# Fitting a minibinder to an acyl carrier protein

A valine sits on a helix of the target, an acyl carrier protein from Actinomycetes, offering a small nonpolar knob in a site bordered by acidic residues. An 85-residue minibinder covers this site with its helices 2 and 4. All structures here are models, and all binding outcomes are predicted from them rather than measured.

Target sequence: MAQTEQEILAGLAEIINEETGLEPAEVQPEKSFTEDLDIDSLSMMTIVVNAEEKFDVRIPDDDVKNLSTVGDAVSYIKGAQG

Starting binder: MTLEELRIELYEEIVNAANGKSSLSSFAAVLRYLRTMHGREIELALDIVDEMEEKVRKNGGESSEAVRMLESYRRFLRKLRRRRA

In silico complex, binder last:
Amino acid sequence: MAQTEQEILAGLAEIINEETGLEPAEVQPEKSFTEDLDIDSLSMMTIVVNAEEKFDVRIPDDDVKNLSTVGDAVSYIKGAQG
Amino acid sequence: MTLEELRIELYEEIVNAANGKSSLSSFAAVLRYLRTMHGREIELALDIVDEMEEKVRKNGGESSEAVRMLESYRRFLRKLRRRRA
Repeated sequence: MAQTEQEILAGLAEIINEETGLEPAEVQPEKSFTEDLDIDSLSMMTIVVNAEEKFDVRIPDDDVKNLSTVGDAVSYIKGAQG
Repeated sequence: MTLEELRIELYEEIVNAANGKSSLSSFAAVLRYLRTMHGREIELALDIVDEMEEKVRKNGGESSEAVRMLESYRRFLRKLRRRRA
């Protein structure tokens, strides 16, 4: 249910680690998915779908394009739970 | 969606990828369907993914996008299998 931003960040870091192999410590709010973490579009959609299930939220495909940084995703998820 | 419908959808995605018409929306829709699977359905879905990879190889036009999508589906299913075993 309702989680803190830090709990959401930790959960996202786990999902990203399983999808890409990136260390959870690299997954910080200021990091860009594409520019800093080098996450491609298939991996991004996979991360999104896993996040929907983990956090019990919906992230329409049109909204995904607005999630440039990890912090954008954390804020979106927090607001969608809310 | 049924398992037979999954087979048809994956084949269509492979053809579309080979023609430069891949769709992230179709990819995400398949993932959302796969996450509803439990038990033996997951194993059957993994068999379908293996079948589609073989079709990509045999058709002489291995699209890197088609291969990447199928690998993503397999990885997703394997994680799902571990969680729901």

That valine is the target's V49. Each step mutates the running best, initially the starting binder, and mutated positions always belong to the binder.

## The acidic rim

True or false: R to S at position 35, with R to L at position 68, weakens binding? On helix 2, R35 rests on target V49, hydrogen-bonds to its backbone and salt-bridges E52. On helix 4, R68 pairs with target D40 and touches L42.

False; predicted binding is about the same, and the running best stays. S35 only grazes target E53, and L68 target L42, so these arginines' salt bridges seem dispensable here.

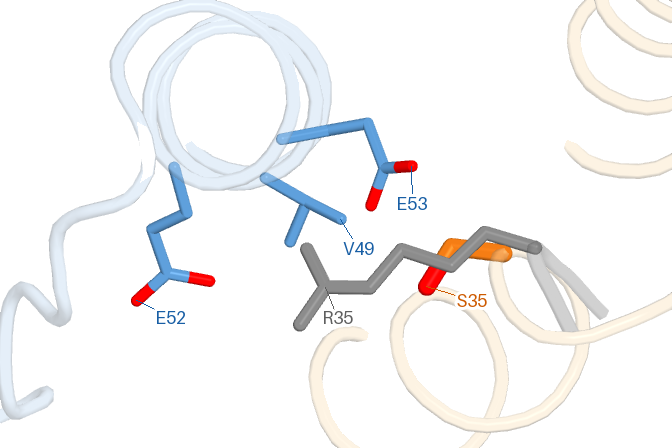
R to S at position 35, with the old side chain gray, the new one orange, and target V49, E52 and E53 blue. Only one of the repeated predictions is pictured each time, with dashes for its possible hydrogen bonds; the discussion ignores those that don't recur across predictions.

Should S to A at position 64 and K to N at position 79 go into affinity maturation? Both lie on helix 4, where S64 has no lasting target contact and K79 salt-bridges target E18.

Yes; predicted binding improves greatly, and this becomes the running best. A64 stays off the target, N79 still rests against target E18, and binder R82 picks up the salt bridge. Arginine may be better placed for that pairing, but neither mutation is tested alone.

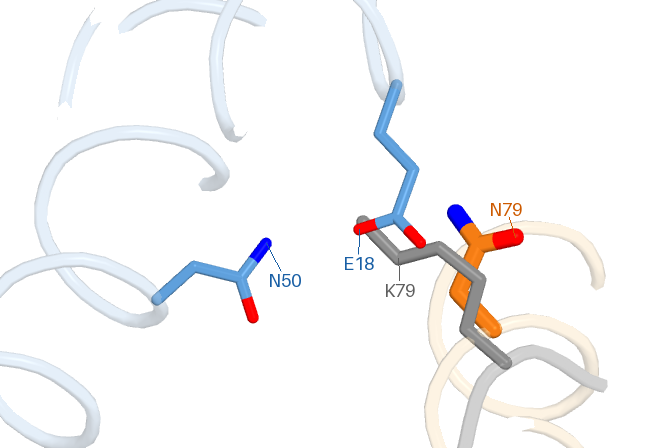
K to N at position 79, with target E18 and N50.

Is a colleague right to expect poorer binding from S to Y at position 25, E to R at position 65 and N to K at position 79? S25, on helix 2, brushes target D61. On helix 4, E65 brushes target L42 and N79 lies against target E18.

Yes, predicted binding is far poorer. Y25 reaches target D61 and D62, and R65 meets target L42, but K79 hardly reaches target E18. Binder R82 and R83 lose their bridges to that glutamate, which may outweigh the gains.

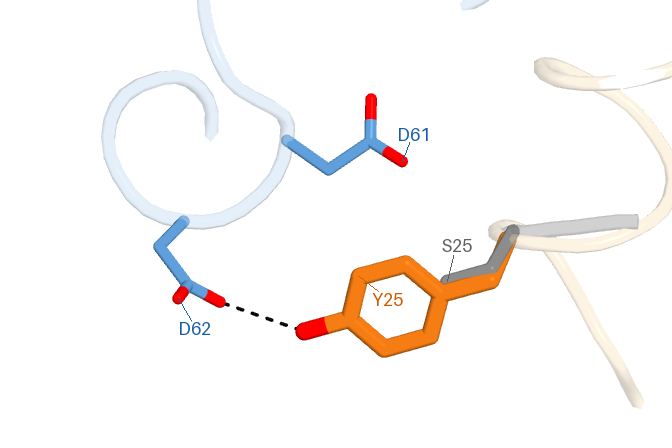
S to Y at position 25, with target D61 and D62.

## Along helix 4

Would binding be weaker or stronger with S to T at position 72, N to T at position 79 and R to L at position 83? S72 skims target L42, N79 touches target E18, and R83 bridges target E18 and hydrogen-bonds to N50.

Much weaker, by prediction. T72 meets target T46 and binder R35 shifts toward target E53, but T79 and L83 hold no contact, and binder R82 loses its bridge. Leaving target E18 unpaired is a plausible cause.

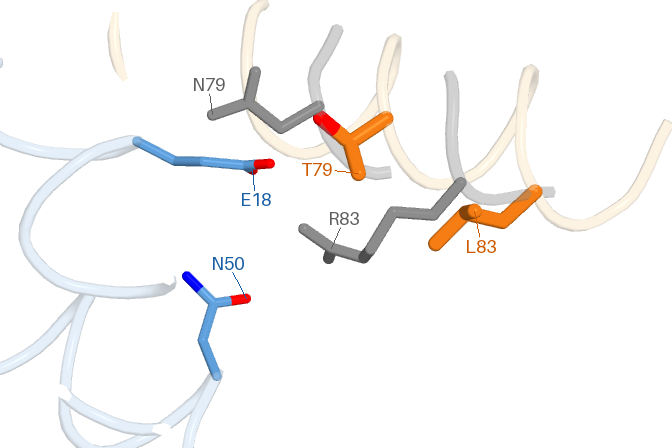
R to L at position 83 and N to T at position 79, with target E18 and N50.

Is it an improvement or a regression to combine S to Y at position 25, N to D at position 79 and R to K at position 83? S25 grazes target D61, N79 contacts target E18, and R83 engages target E18 and N50.

A large predicted regression. Y25 leans on target D61, while K83 keeps the bridge to target E18 but loses the N50 hydrogen bond. D79 puts a negative charge beside target E18, probably repelling it.

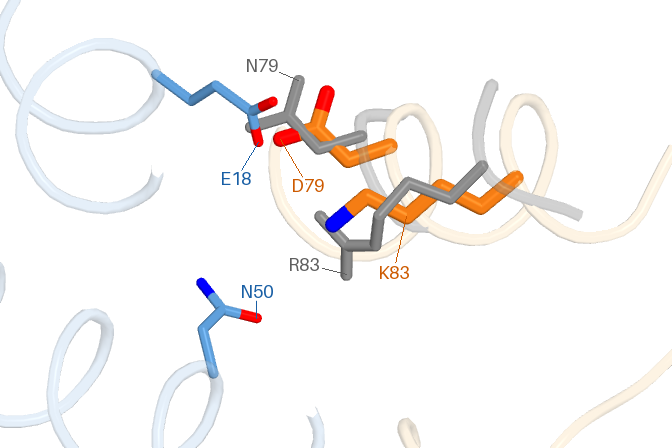
R to K at position 83 and N to D at position 79, with target E18 and N50.

Could V to T at position 30, D to S at position 50 and S to A at position 72 cost the binder some grip? V30 (helix 2) and D50 (helix 3) have no regular target partner, and S72 skims target L42.

No, the modeled grip tightens, and all three join the running best. T30 and S50 remain out of contact, while A72 settles against target L42 and binder R75 against target E19. Binder N79 eases off target E18. A methyl group may suit leucine better than a hydroxyl does, though the other mutations could contribute.

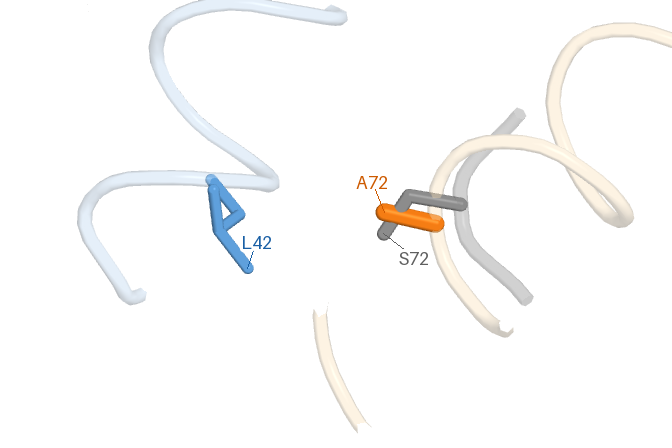
S to A at position 72, with target L42.

## Around the target's V49

True or false: R to A at position 35, with E to G at position 62, weakens binding? R35 holds target V49 and E52, whereas E62 sits in a binder loop without steady contact.

True; predicted binding falls sharply. A35 only brushes target E53, and binder R83 releases target E18 and N50, although binder R68 and M69 gain contacts. Since serine is tolerated at position 35 in an earlier step, losing arginine may not explain this; glycine might loosen the loop.

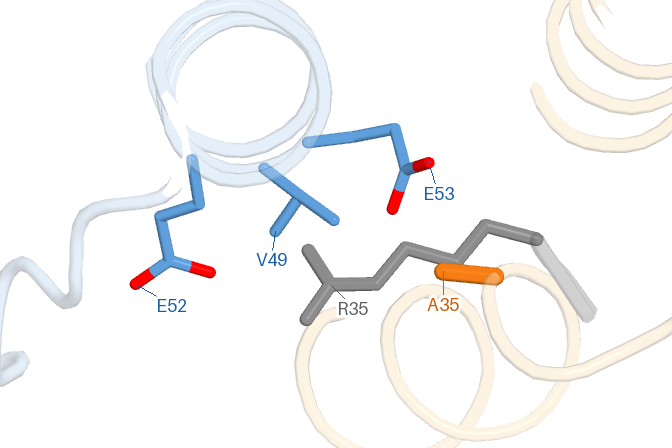
R to A at position 35, with target V49, E52 and E53.

Should L to N at position 31 and R to F at position 83 go into affinity maturation? L31, on helix 2, covers target T46 and V49, and R83 bonds with target E18 and N50.

No; predicted binding is far worse, and the binder cannot be placed reliably. New contacts are therefore unknown, but a polar group facing valine and a nonpolar ring facing glutamate both look mismatched.

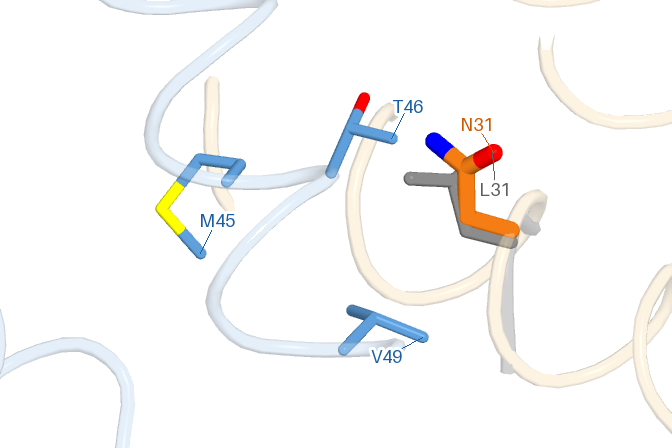
L to N at position 31, overlaid on the earlier design's pose, with target M45, T46 and V49.

Is a colleague right to expect poorer binding from R to L at position 32, R to Q at position 68 and N to R at position 79? R32, on helix 2, lies against target V49 and the like-charged R58, bridges E52 and D61, and hydrogen-bonds to the I59 backbone. R68 grazes target L42, and N79 target E18.

Yes, the prediction is far poorer, with no trustworthy arrangement of the complex. Leucine cannot reproduce R32's polar network, a likely but unisolated cause.

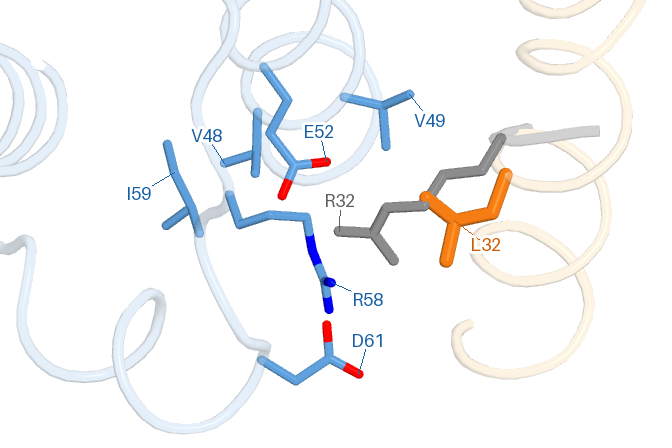
R to L at position 32, with target V48, V49, E52, R58, I59 and D61.

Would binding be weaker or stronger with F to I at position 27 and R to K at position 84? F27, on helix 2, spans target L42 and M45, while R84, on helix 4, bridges target E53.

Much weaker, the model suggests. I27 keeps only target L42, and K84 finds no stable partner. Both replacements preserve the general chemistry but apparently lack the reach.

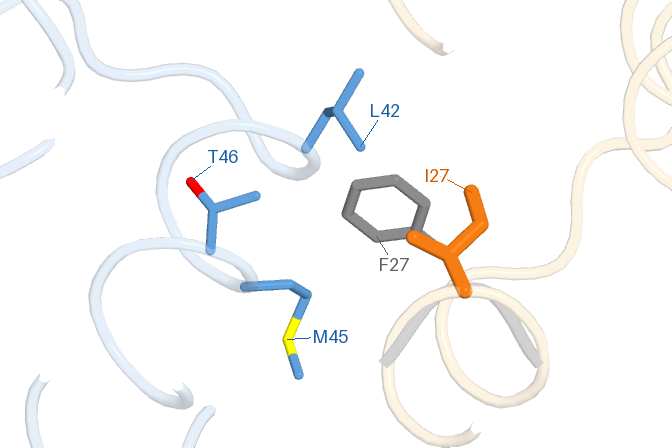
F to I at position 27, with target L42, M45 and T46.

Is R to K at position 32, with F to V at position 76, an improvement or a regression? R32 bonds with target E52, D61 and I59 and touches V49 and R58. F76, on helix 4, covers target V49 and N50.

A large predicted regression, leaving the binding geometry uncertain. Lysine offers fewer hydrogen bonds than arginine, and valine less surface than phenylalanine; either could be responsible.

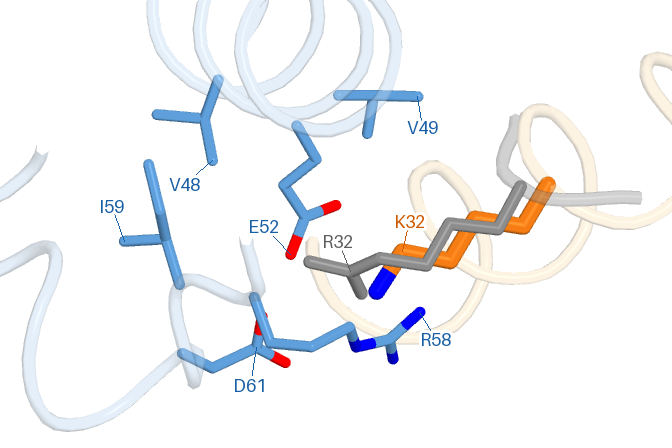
R to K at position 32, with target V48, V49, E52, R58, I59 and D61.

Could L to G at position 24, A to Y at position 28 and N to K at position 79 cost some grip? On helix 2, L24 rests on target S41 and M45, and A28 lightly meets target M45, V49 and D61. N79 grazes target E18.

Yes, the predicted grip loosens greatly. Yet Y28 presses on target M45, V48, V49 and D61 and bonds to the I59 backbone, while K79 engages target E18 and E19. The contacts do not readily explain this, though G24 sheds packing and may destabilize its helix.

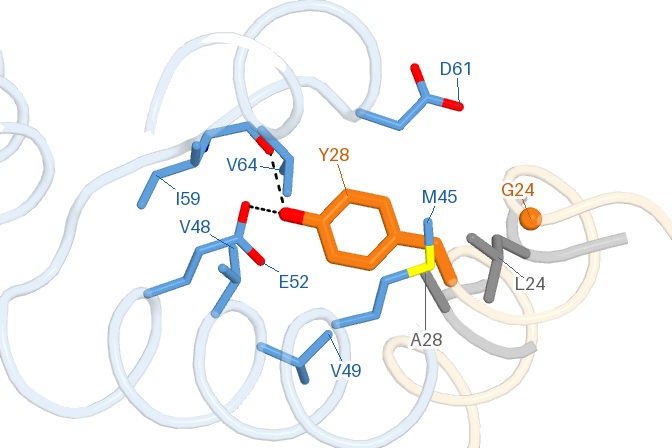
A to Y at position 28 and L to G at position 24, with target residues including M45, V48, V49, I59 and D61.

## Beside the target's E53

True or false: R to M at position 35, M to D at position 69 and R to L at position 84 together weaken binding? R35 holds target V49 and E52, M69 on helix 4 skims target L42, and R84 pairs with target E53.

True; computed binding is far worse, and no dependable pose emerges. Possible causes include placing a charge near target L42 and removing the bridge to target E53.

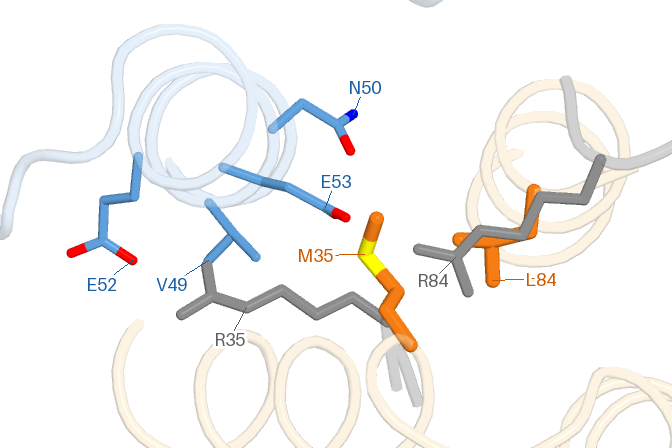
R to M at position 35 and R to L at position 84, overlaid on the earlier design's pose, with target V49, N50, E52 and E53.

Should S to A at position 26 and R to M at position 35 go into affinity maturation? S26, on helix 2, has no persistent contact, and R35 still holds target V49 and E52.

Yes; predicted binding improves, and both enter the running best. A26 remains out of contact, M35 lies across target V49, N50 and E53, and binder L24 gains target L42. Methionine's flexible chain may fit this surface, while alanine may steady the helix. This suggests that the previous step's loss involves its other mutations.

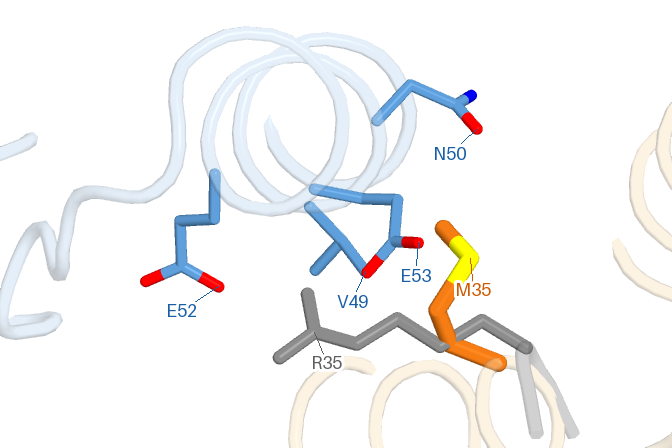
R to M at position 35, with target V49, N50, E52 and E53.

## The aromatic contacts

Is a colleague right to expect poorer binding from F to K at position 27 and A to T at position 28? F27 covers target L42 and M45, and A28 grazes target M45, V49 and D61.

Yes, far poorer in the model. K27 retains only target L42, although T28 and binder L31 now meet target M45. A charge probably suits this greasy patch badly, and threonine is less comfortable in helices than alanine.

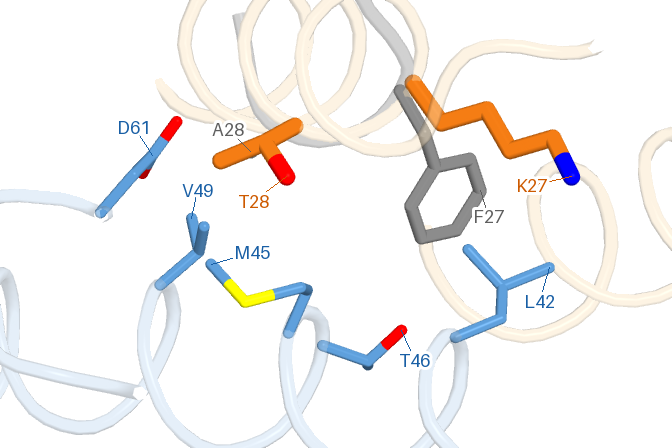
F to K at position 27 and A to T at position 28, with target L42, M45, T46, V49 and D61.

Would binding be weaker or stronger with F to Y at position 27 and F to N at position 76? F27 lies on target L42 and M45, and F76 on target V49 and N50.

Much weaker, by prediction. Y27 keeps its packing and hydrogen-bonds to target T46, while N76 bonds to target E19 and N50 but leaves V49. The new hydrogen bonds may not repay the lost nonpolar contact or the cost of shedding water.

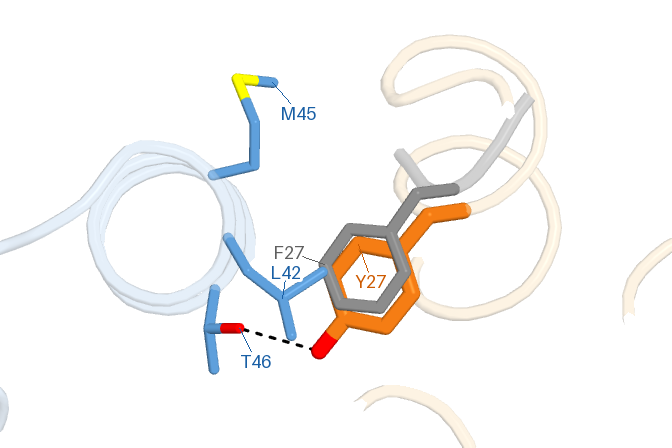
F to Y at position 27, with target L42, M45 and T46.

Is A to P at position 28, with F to E at position 76, an improvement or a regression? A28 brushes target M45, V49 and D61, and F76 covers target V49 and N50.

A large predicted regression. P28 touches target M45, while E76 meets target T46 and N50 but sits near the like-charged E19. Binder L24 slips off target S41 and L42. Charge repulsion and a proline-distorted helix are both plausible causes.

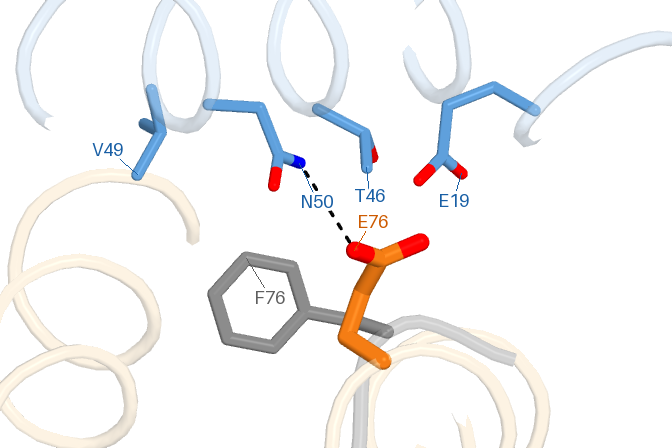
F to E at position 76, with target E19, T46, V49 and N50.

## The whole interface

The best design overall is predicted to bind far better than the start. It carries S to A at positions 26, 64 and 72, V to T at position 30, R to M at position 35, D to S at position 50 and K to N at position 79.

Final binder: MTLEELRIELYEEIVNAANGKSSLSAFAATLRYLMTMHGREIELALDIVSEMEEKVRKNGGESAEAVRMLEAYRRFLRNLRRRRA

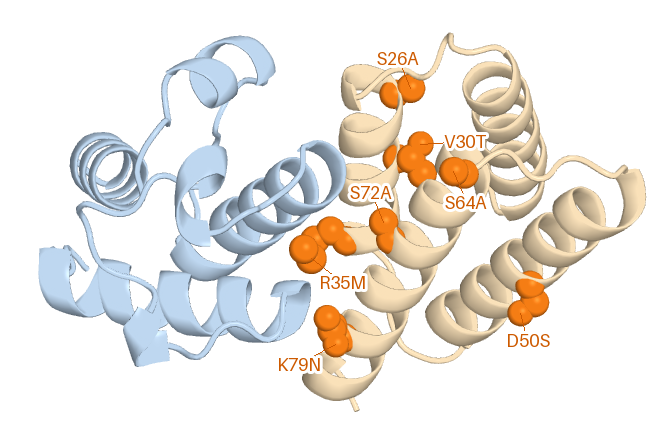
The final complex, with the target pale blue, the binder pale orange and side chains that differ from the start as orange spheres.

Because mutations always come in groups, individual preferences are inferences. The predictions favor a nonpolar center: binder L24 and F27 over target L42 and M45, and binder L31, M35 and F76 around target V49, with small alanines at positions 28 and 72.

Around that center, they favor arginines facing acids: binder R32 to target E52 and D61, R75 to target E19, R82 and R83 to target E18, and R84 to target E53, with a neutral asparagine at position 79. They disfavor smaller or polar replacements for the central leucines and phenylalanines, acids beside target E18 or E19, lysine in place of the arginines at positions 32, 83 and 84, and glycine or proline within helix 2.